# Side-chain replacements in a nanobody against a FlgD Ig-like domain protein

The target was a FlgD Ig-like domain-containing protein from unclassified Candidatus Stahlbacteria.

Target sequence: MKKILLFFLLFTFSGCDIVEVETKGIIKNLRFSPSAFDPYRGNTKIRYSLSKSATVTIWIERDEKLVRNIATDIKETQGTHEHSWLGGDNTQHFVSVGTYIGVVVTGDERGEATVEVFHW

Starting nanobody, numbered sequentially: QVQLVESGGGLVQAGDSLTLSCAASGRTFSLYTMGWFRQHPGKEREFVASIDSSGDSTYYADSVKGRFTISRDDVKNMVYLQMNSLKPEDTAVYYCAADSPQILTRLRMAYRYWGQGTQVTVSS

The two are predicted to dock like this:
Amino acid sequence: MKKILLFFLLFTFSGCDIVEVETKGIIKNLRFSPSAFDPYRGNTKIRYSLSKSATVTIWIERDEKLVRNIATDIKETQGTHEHSWLGGDNTQHFVSVGTYIGVVVTGDERGEATVEVFHW
Amino acid sequence: QVQLVESGGGLVQAGDSLTLSCAASGRTFSLYTMGWFRQHPGKEREFVASIDSSGDSTYYADSVKGRFTISRDDVKNMVYLQMNSLKPEDTAVYYCAADSPQILTRLRMAYRYWGQGTQVTVSS
Repeated sequence: MKKILLFFLLFTFSGCDIVEVETKGIIKNLRFSPSAFDPYRGNTKIRYSLSKSATVTIWIERDEKLVRNIATDIKETQGTHEHSWLGGDNTQHFVSVGTYIGVVVTGDERGEATVEVFHW
Repeated sequence: QVQLVESGGGLVQAGDSLTLSCAASGRTFSLYTMGWFRQHPGKEREFVASIDSSGDSTYYADSVKGRFTISRDDVKNMVYLQMNSLKPEDTAVYYCAADSPQILTRLRMAYRYWGQGTQVTVSS
């Protein structure tokens, strides 16, 4: 298994030393696609990549309150994942216009992305 | 905001029982999933048990299943961890946690609020 390690050299160089920094965290490229949508006309997907297998939990919130549970303690392999959100809360009513936060957690990491809900 | 305060830790012998308590204050306690985690010396926090906001569903780590019981009292705003048949391997700092999104999960990063911890030491 290859690791890209962070190295900081504390000595003077006549040239530039470029050190590749090991990417911290296993959740990459967390976003919604589309980043804005009308629930009456379509949906969105929360998308991300995992750099290694992990157990994840995913939800939608606003103002630190649960809006929708997407997935709980599911096992996901290394690679790209996506989960749909139709713009509904946990009682299956479409949410009001505004900014919502999608949260993806693992045992060691929490990632967040925003999505805009509008009505055309 | 939720504030959590654990109590009931101490030094016990292997085979003993101990009850940990977690007093919650602040926002309405009945809306939270509550959990217990523990941290062994030199290790990361690990999941122990969780209980949903209604008290109807509980989850346990395999290492404690059958020995530990989580419960809640929404009148007193308390969460308990009854620990039976304690082993030296149970020695850890025990943390109470609250999950503001109200999701019953074992993943520590879902829990937004944490107590300061209480030490449990089990001698052989």

All structures and binding effects were computed, not measured.

## 1. L31D

Leu31, in the nanobody's CDR1, had no lasting contact with the target. Its replacement left predicted binding essentially unchanged and was not kept. Asp31 made no stable contact either, so the added charge had no evident partner.

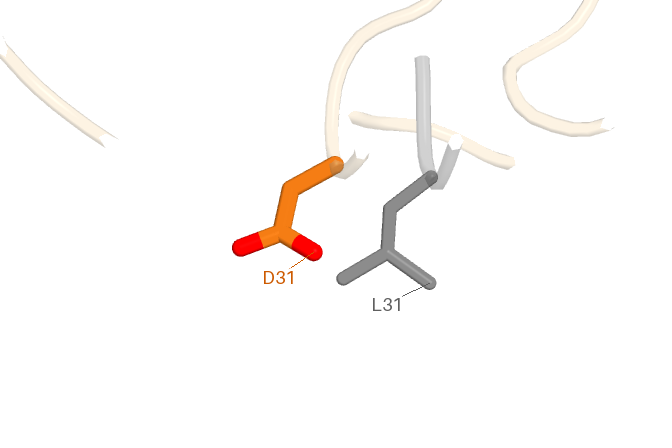
L31D, with no target residue close enough to draw; close-ups show old side chains in gray, new ones in orange and target residues in blue. Dashes in these pictures mark polar contacts in a single prediction; the discussion ignores those that don't recur across predictions.

## 2. L107I

Leu107, in CDR3, rested against target Thr55, Val56, Thr57, Val105 and Thr106. The isoleucine variant was a poorer predicted binder and was dropped. No reliable binding geometry emerged. Isoleucine is similarly hydrophobic but branches nearer the backbone, suggesting that shape mattered on this mostly strand-formed patch.

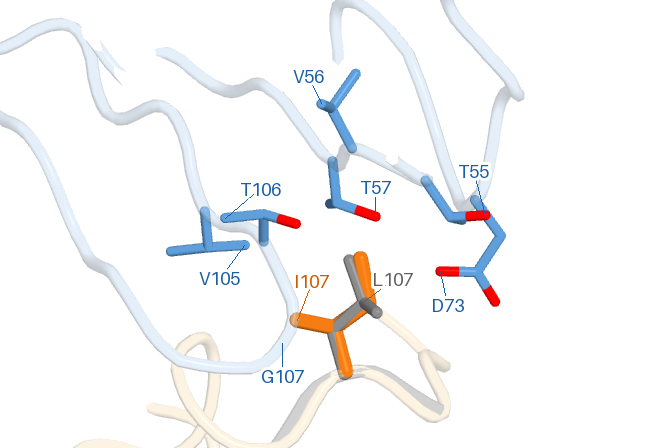
L107I beside target Thr55, Val56, Thr57 and Val105.

## 3. T33V and S100R

Thr33 in CDR1 had no persistent target contact, and Ser100 in CDR3 only grazed target Glu64. The pair was predicted to stabilize the complex and became the best design so far.

Val33 stayed out of contact, while Arg100 lay against target Glu64 and Lys65, despite sharing the lysine's charge. The nanobody's Pro101 and Arg112 also gained packing with target Glu64 and Arg110, respectively. Broader contact may have helped, but neither replacement was tested alone.

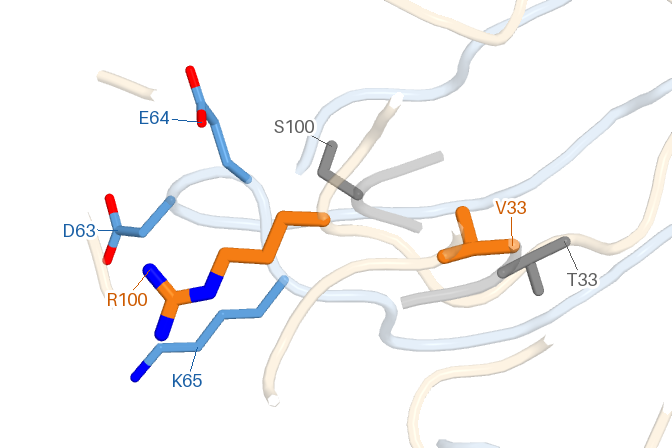
S100R and T33V, with target Asp63, Glu64 and Lys65.

## 4. R100S and T105S

Arg100 contacted target Glu64 and Lys65, while Thr105 in CDR3 hydrogen-bonded to target Thr57 and Asp73. Serine at both positions was computed to be unfavorable and was not retained.

Ser100 bonded to the Glu64 backbone. Ser105 kept only the Asp73 bond, and the nanobody's Leu107 also lost Thr57. Threonine's methyl group may have supported this packing, although the loss of Arg100 could also have contributed.

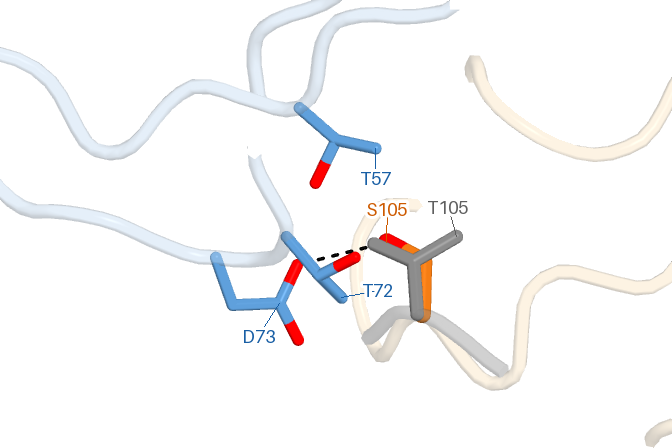
T105S near target Thr57, Thr72 and Asp73.

## 5. Q102D

Gln102 in CDR3 brushed target Leu66. The calculation strongly disfavored aspartate, and the variant was discarded. It could not be placed on the target with confidence, a larger effect than glutamine's marginal contact could explain.

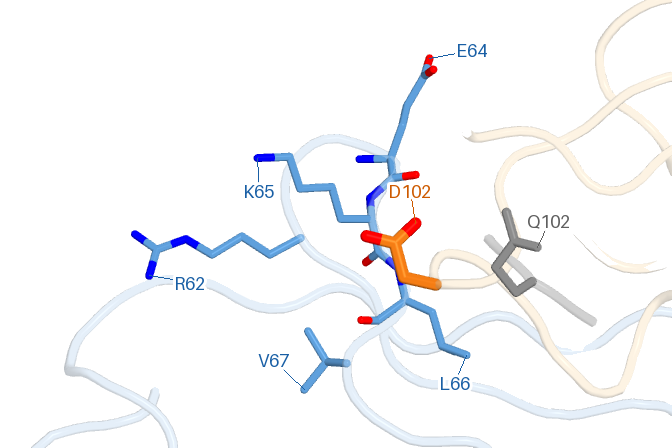
Q102D laid onto the earlier design's pose, near target Glu64, Lys65 and Leu66.

## 6. R112P

Arg112 in CDR3 formed a salt bridge with target Glu61 and lay against Glu64 and the like-charged Arg110. Proline was expected to hurt binding severely and was rejected. The modelled arrangement was unreliable, plausibly because proline removed the positive charge and constrained the loop's backbone.

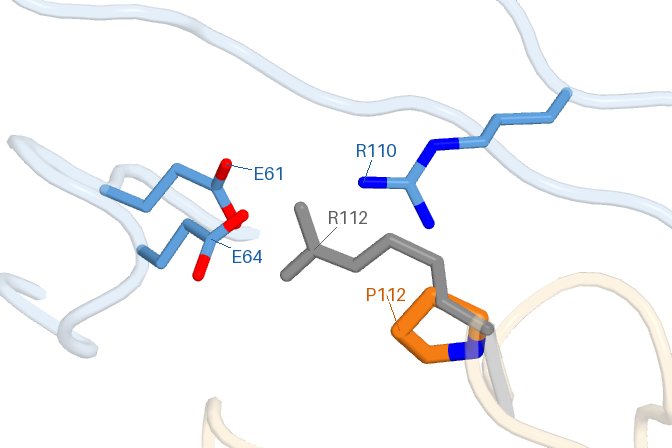
R112P with target Glu61, Glu64 and Arg110.

## 7. L107Y

The nanobody's Leu107 covered the target patch formed by Thr55, Val56, Thr57, Val105 and Thr106. Tyrosine was predicted to destabilize the complex greatly, so leucine stayed. No dependable pose was found, and the rigid aromatic ring may have been too bulky for the site.

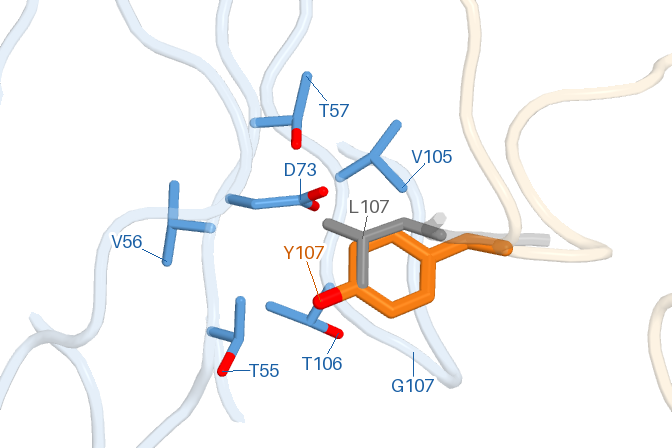
L107Y near target Thr55, Thr57, Val105 and Thr106.

## 8. L107T

Threonine was next substituted for Leu107 on the same target patch. This gave a much poorer predicted binder, which was set aside. Its placement was again uncertain. Being shorter, more polar and branched like isoleucine, threonine probably could not reproduce leucine's fit.

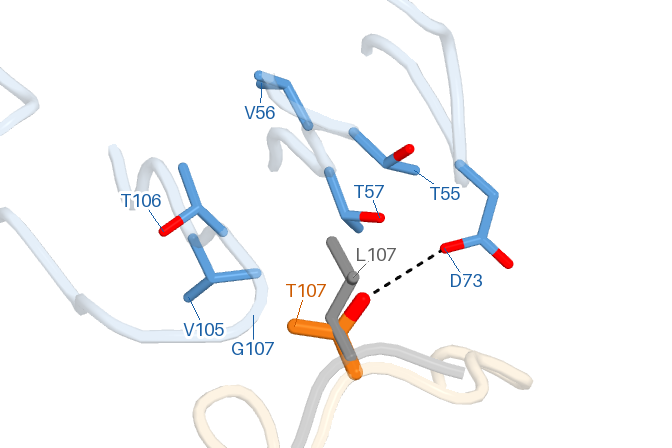
L107T near target Val56, Thr57, Val105 and Gly107.

## 9. R106Y and Y113H

In CDR3, Arg106 leaned on target Asp73 and made a backbone hydrogen bond with it, while Tyr113 skimmed target Glu64. The combination was computed to be highly unfavorable and was not kept.

Tyr106 still hydrogen-bonded to Asp73, and His113 remained marginal, but the nanobody's Pro101 lost contact with target Trp59. Removing a positive charge beside Asp73 may have been costly, although the two effects could not be separated.

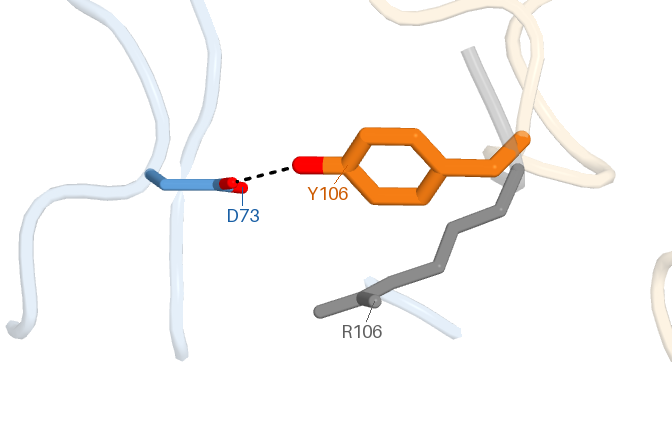
R106Y and target Asp73, with the old binder laid onto the new pose.

## 10. R100Y and R108Q

Arg100 lay against target Glu64 and Lys65. Arg108 in CDR3 engaged a target loop through a hydrogen bond to the Gly107 backbone and a salt bridge with Asp108. The pair was strongly disfavored by the calculation and was dropped.

Tyr100 preserved the packing and Gln108 the hydrogen bond, but the salt bridge disappeared. That loss was a plausible cause, though a penalty from tyrosine could not be excluded.

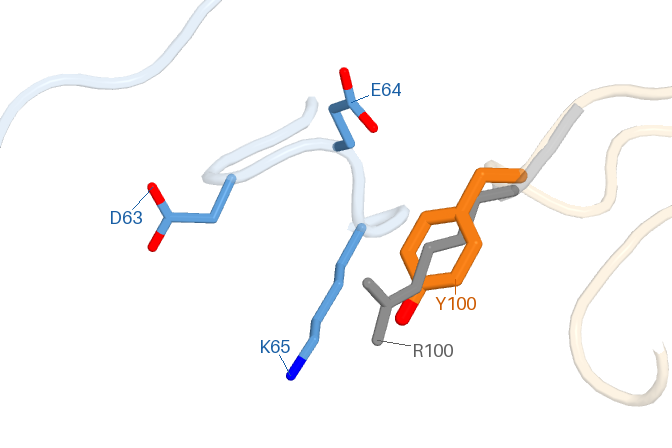
R100Y with target Asp63, Glu64 and Lys65.

## 11. L31D

Leu31, still without a lasting target contact, was changed to aspartate again, now in the presence of Val33 and Arg100. This time the replacement was expected to help, and the variant became the best design so far. Asp31 still formed no stable contact, so the interface did not explain the gain.

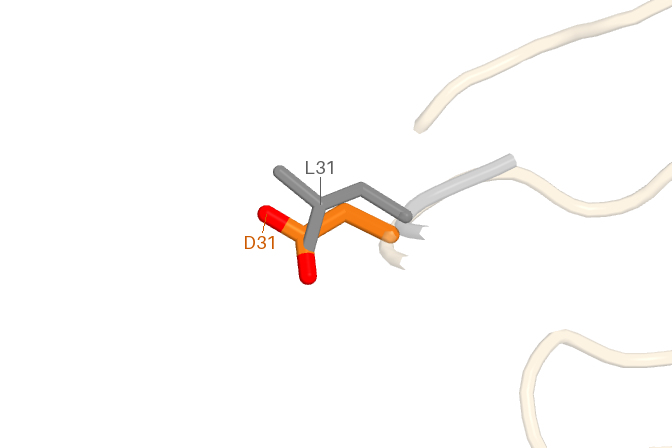
L31D, with no target residue near enough to be shown.

## 12. P101I

Pro101 in CDR3 sat against target Trp59, Glu64 and Leu66. Isoleucine was predicted to stabilize the complex and was carried forward.

Ile101 kept those contacts and reached target Glu61 and Lys65. The larger hydrophobic side chain probably covered the strand surface around Trp59 and Leu66 more fully. This apparently outweighed a new like-charge approach between the nanobody's Glu44 and target Asp108.

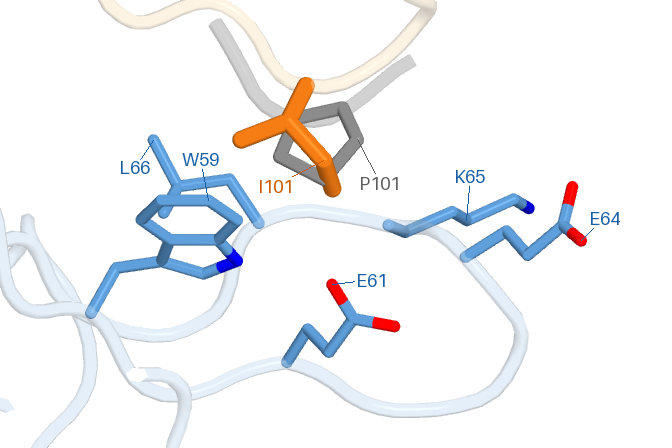
P101I among target Trp59, Glu61, Glu64, Lys65 and Leu66.

## 13. Q102W and A110W

Gln102 lightly touched target Leu66, and Ala110 in CDR3 sat against target Trp59. Tryptophan at both positions produced a far poorer predicted binder and was rejected. No credible pose was obtained. A large ring may not have fitted where alanine met Trp59, but either replacement could have been responsible.

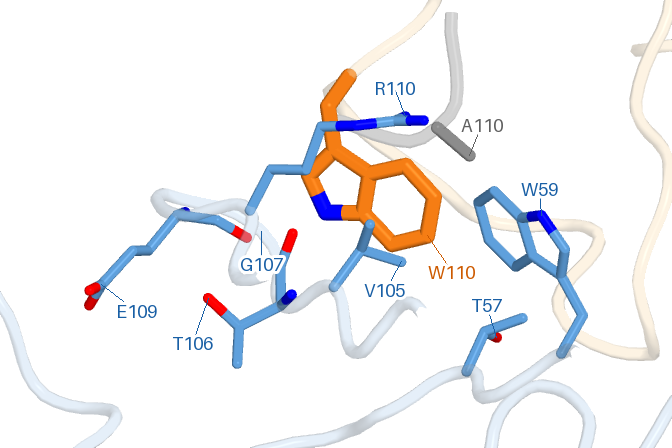
A110W laid onto the earlier design's pose, near target Thr57, Trp59, Val105 and Arg110.

## 14. L107R and M109P

Leu107 occupied its patch between target Thr55 and Val105. Met109, also in CDR3, contacted target Val105, Asp108, Glu109 and Arg110, with a backbone hydrogen bond to Arg110. The calculation disfavored the pair, and it was not retained.

Pro109 kept most of methionine's contacts, whereas Arg107 only grazed target Gly107. In the nanobody, Thr105 lost its hydrogen bonds and Ile103 lost target Asn69, while Leu104 moved against target Thr57 and Val105. Vacating the leucine patch probably rearranged the loop, though proline may have contributed.

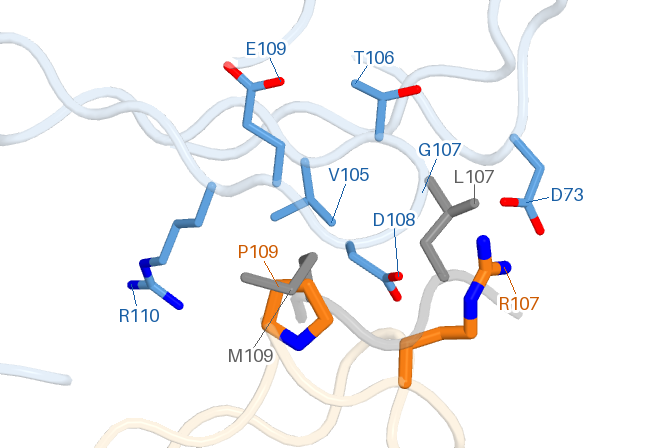
L107R and M109P with target Asp73 and the stretch from Val105 to Arg110.

## 15. R112Q

In the best design so far, Arg112 formed salt bridges with target Glu61 and Glu64 and lay against Arg110. Glutamine was computed to be very unfavorable and was discarded.

Gln112 held no lasting contact. The nanobody's Arg100 took over the Glu64 salt bridge, but its Ile103 lost target Asn69, and its Met109 lost the backbone bond to Arg110. Together with the proline result, this suggested that the glutamates needed a positive partner at position 112.

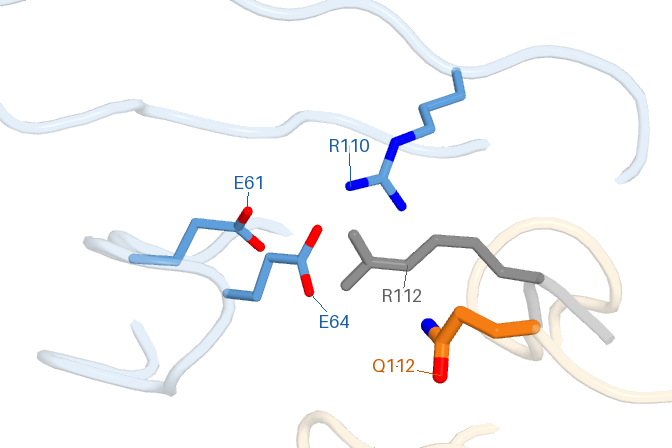
R112Q with target Glu61, Glu64 and Arg110.

## 16. Q102D and R106K

Gln102 was in slight contact with target Leu66, while Arg106 engaged target Asp73 through packing, a backbone hydrogen bond and a salt bridge. Together, the replacements were computed to be favorable, giving a new best design so far.

Asp102 remained peripheral, and Lys106 kept the packing and backbone bond without the salt bridge. These contacts did not account for the gain. Because Q102D alone had been strongly disfavored in variant 5, its effect may have depended on Lys106 or on the intervening replacements.

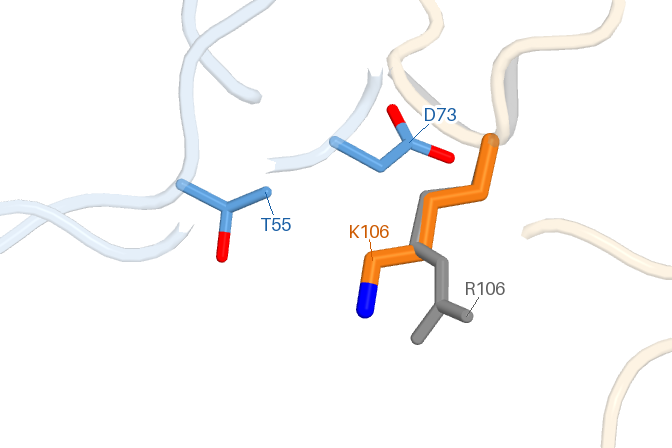
R106K with target Thr55 and Asp73.

## 17. R100S and R112L

Arg100 lay near target Lys65, and Arg112 bridged target Glu61 and Glu64. Replacing both was predicted to destabilize the complex severely, and the variant was dropped.

The nanobody shifted, leaving Ser100 without a stable contact, placing Leu112 against target Ile70 and loosening Thr105's packing on target Thr57. Loss of the position 112 salt bridges was a likely contributor, consistent with the other replacements there.

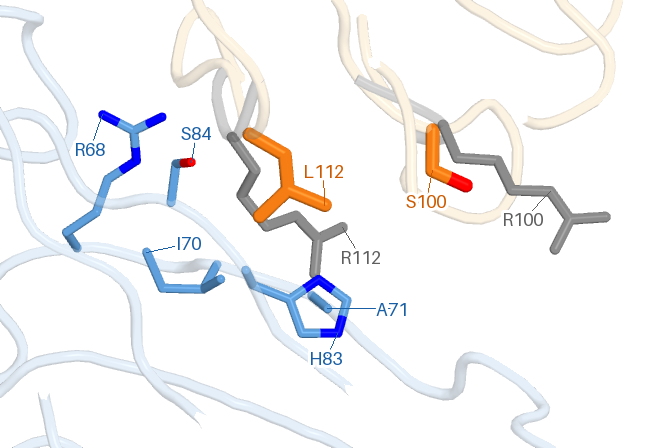
R112L and R100S near target Arg68, Ile70 and Ala71, with the old binder laid onto the new pose.

## The final design and the target's preferences

Variant 16 was the best overall, combining L31D, T33V, S100R, P101I, Q102D and R106K. It was a far better predicted binder than the starting nanobody and had a confidently modelled interface.

Final sequence: QVQLVESGGGLVQAGDSLTLSCAASGRTFSDYVMGWFRQHPGKEREFVASIDSSGDSTYYADSVKGRFTISRDDVKNMVYLQMNSLKPEDTAVYYCAADRIDILTKLRMAYRYWGQGTQVTVSS

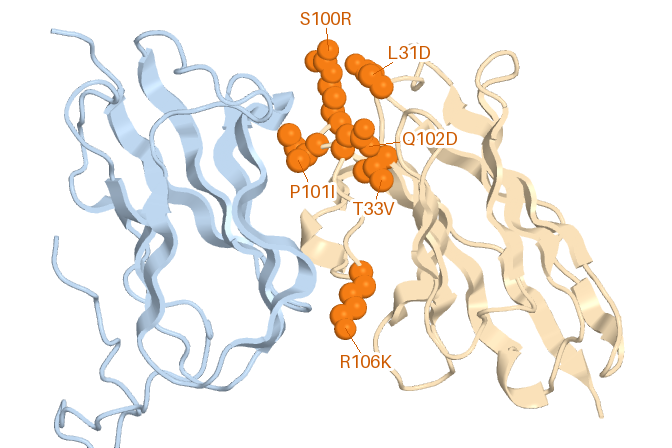
The final complex, with the target in pale blue, the nanobody in pale orange and side chains that differ from the start as orange spheres.

The predictions favored an interface carried by CDR3, with a hydrophobic center. Leu107 suited the patch around target Thr57 and Val105, and Ile101 improved on proline against Trp59 and Leu66. The nanobody's Ile103, Met109 and small Ala110 completed this surface, while Thr105 hydrogen-bonded to target Thr57 and Asp73, and Tyr59 in CDR2 also bonded to Asp73.

Around this center, the calculations favored positive side chains facing the target's acidic residues: Arg112 at Glu61 and Glu64 and, on evidence from paired replacements, Arg108 at Asp108 and lysine or arginine at position 106 beside Asp73. Arg100 was also present in every improved design.

The predictions argued most clearly against changing the shape or polarity of Leu107 or removing the charge of Arg112 and, less directly, against bulk at positions 102 and 110 together. Aspartate at positions 31 and 102 was favored only in certain sequence backgrounds.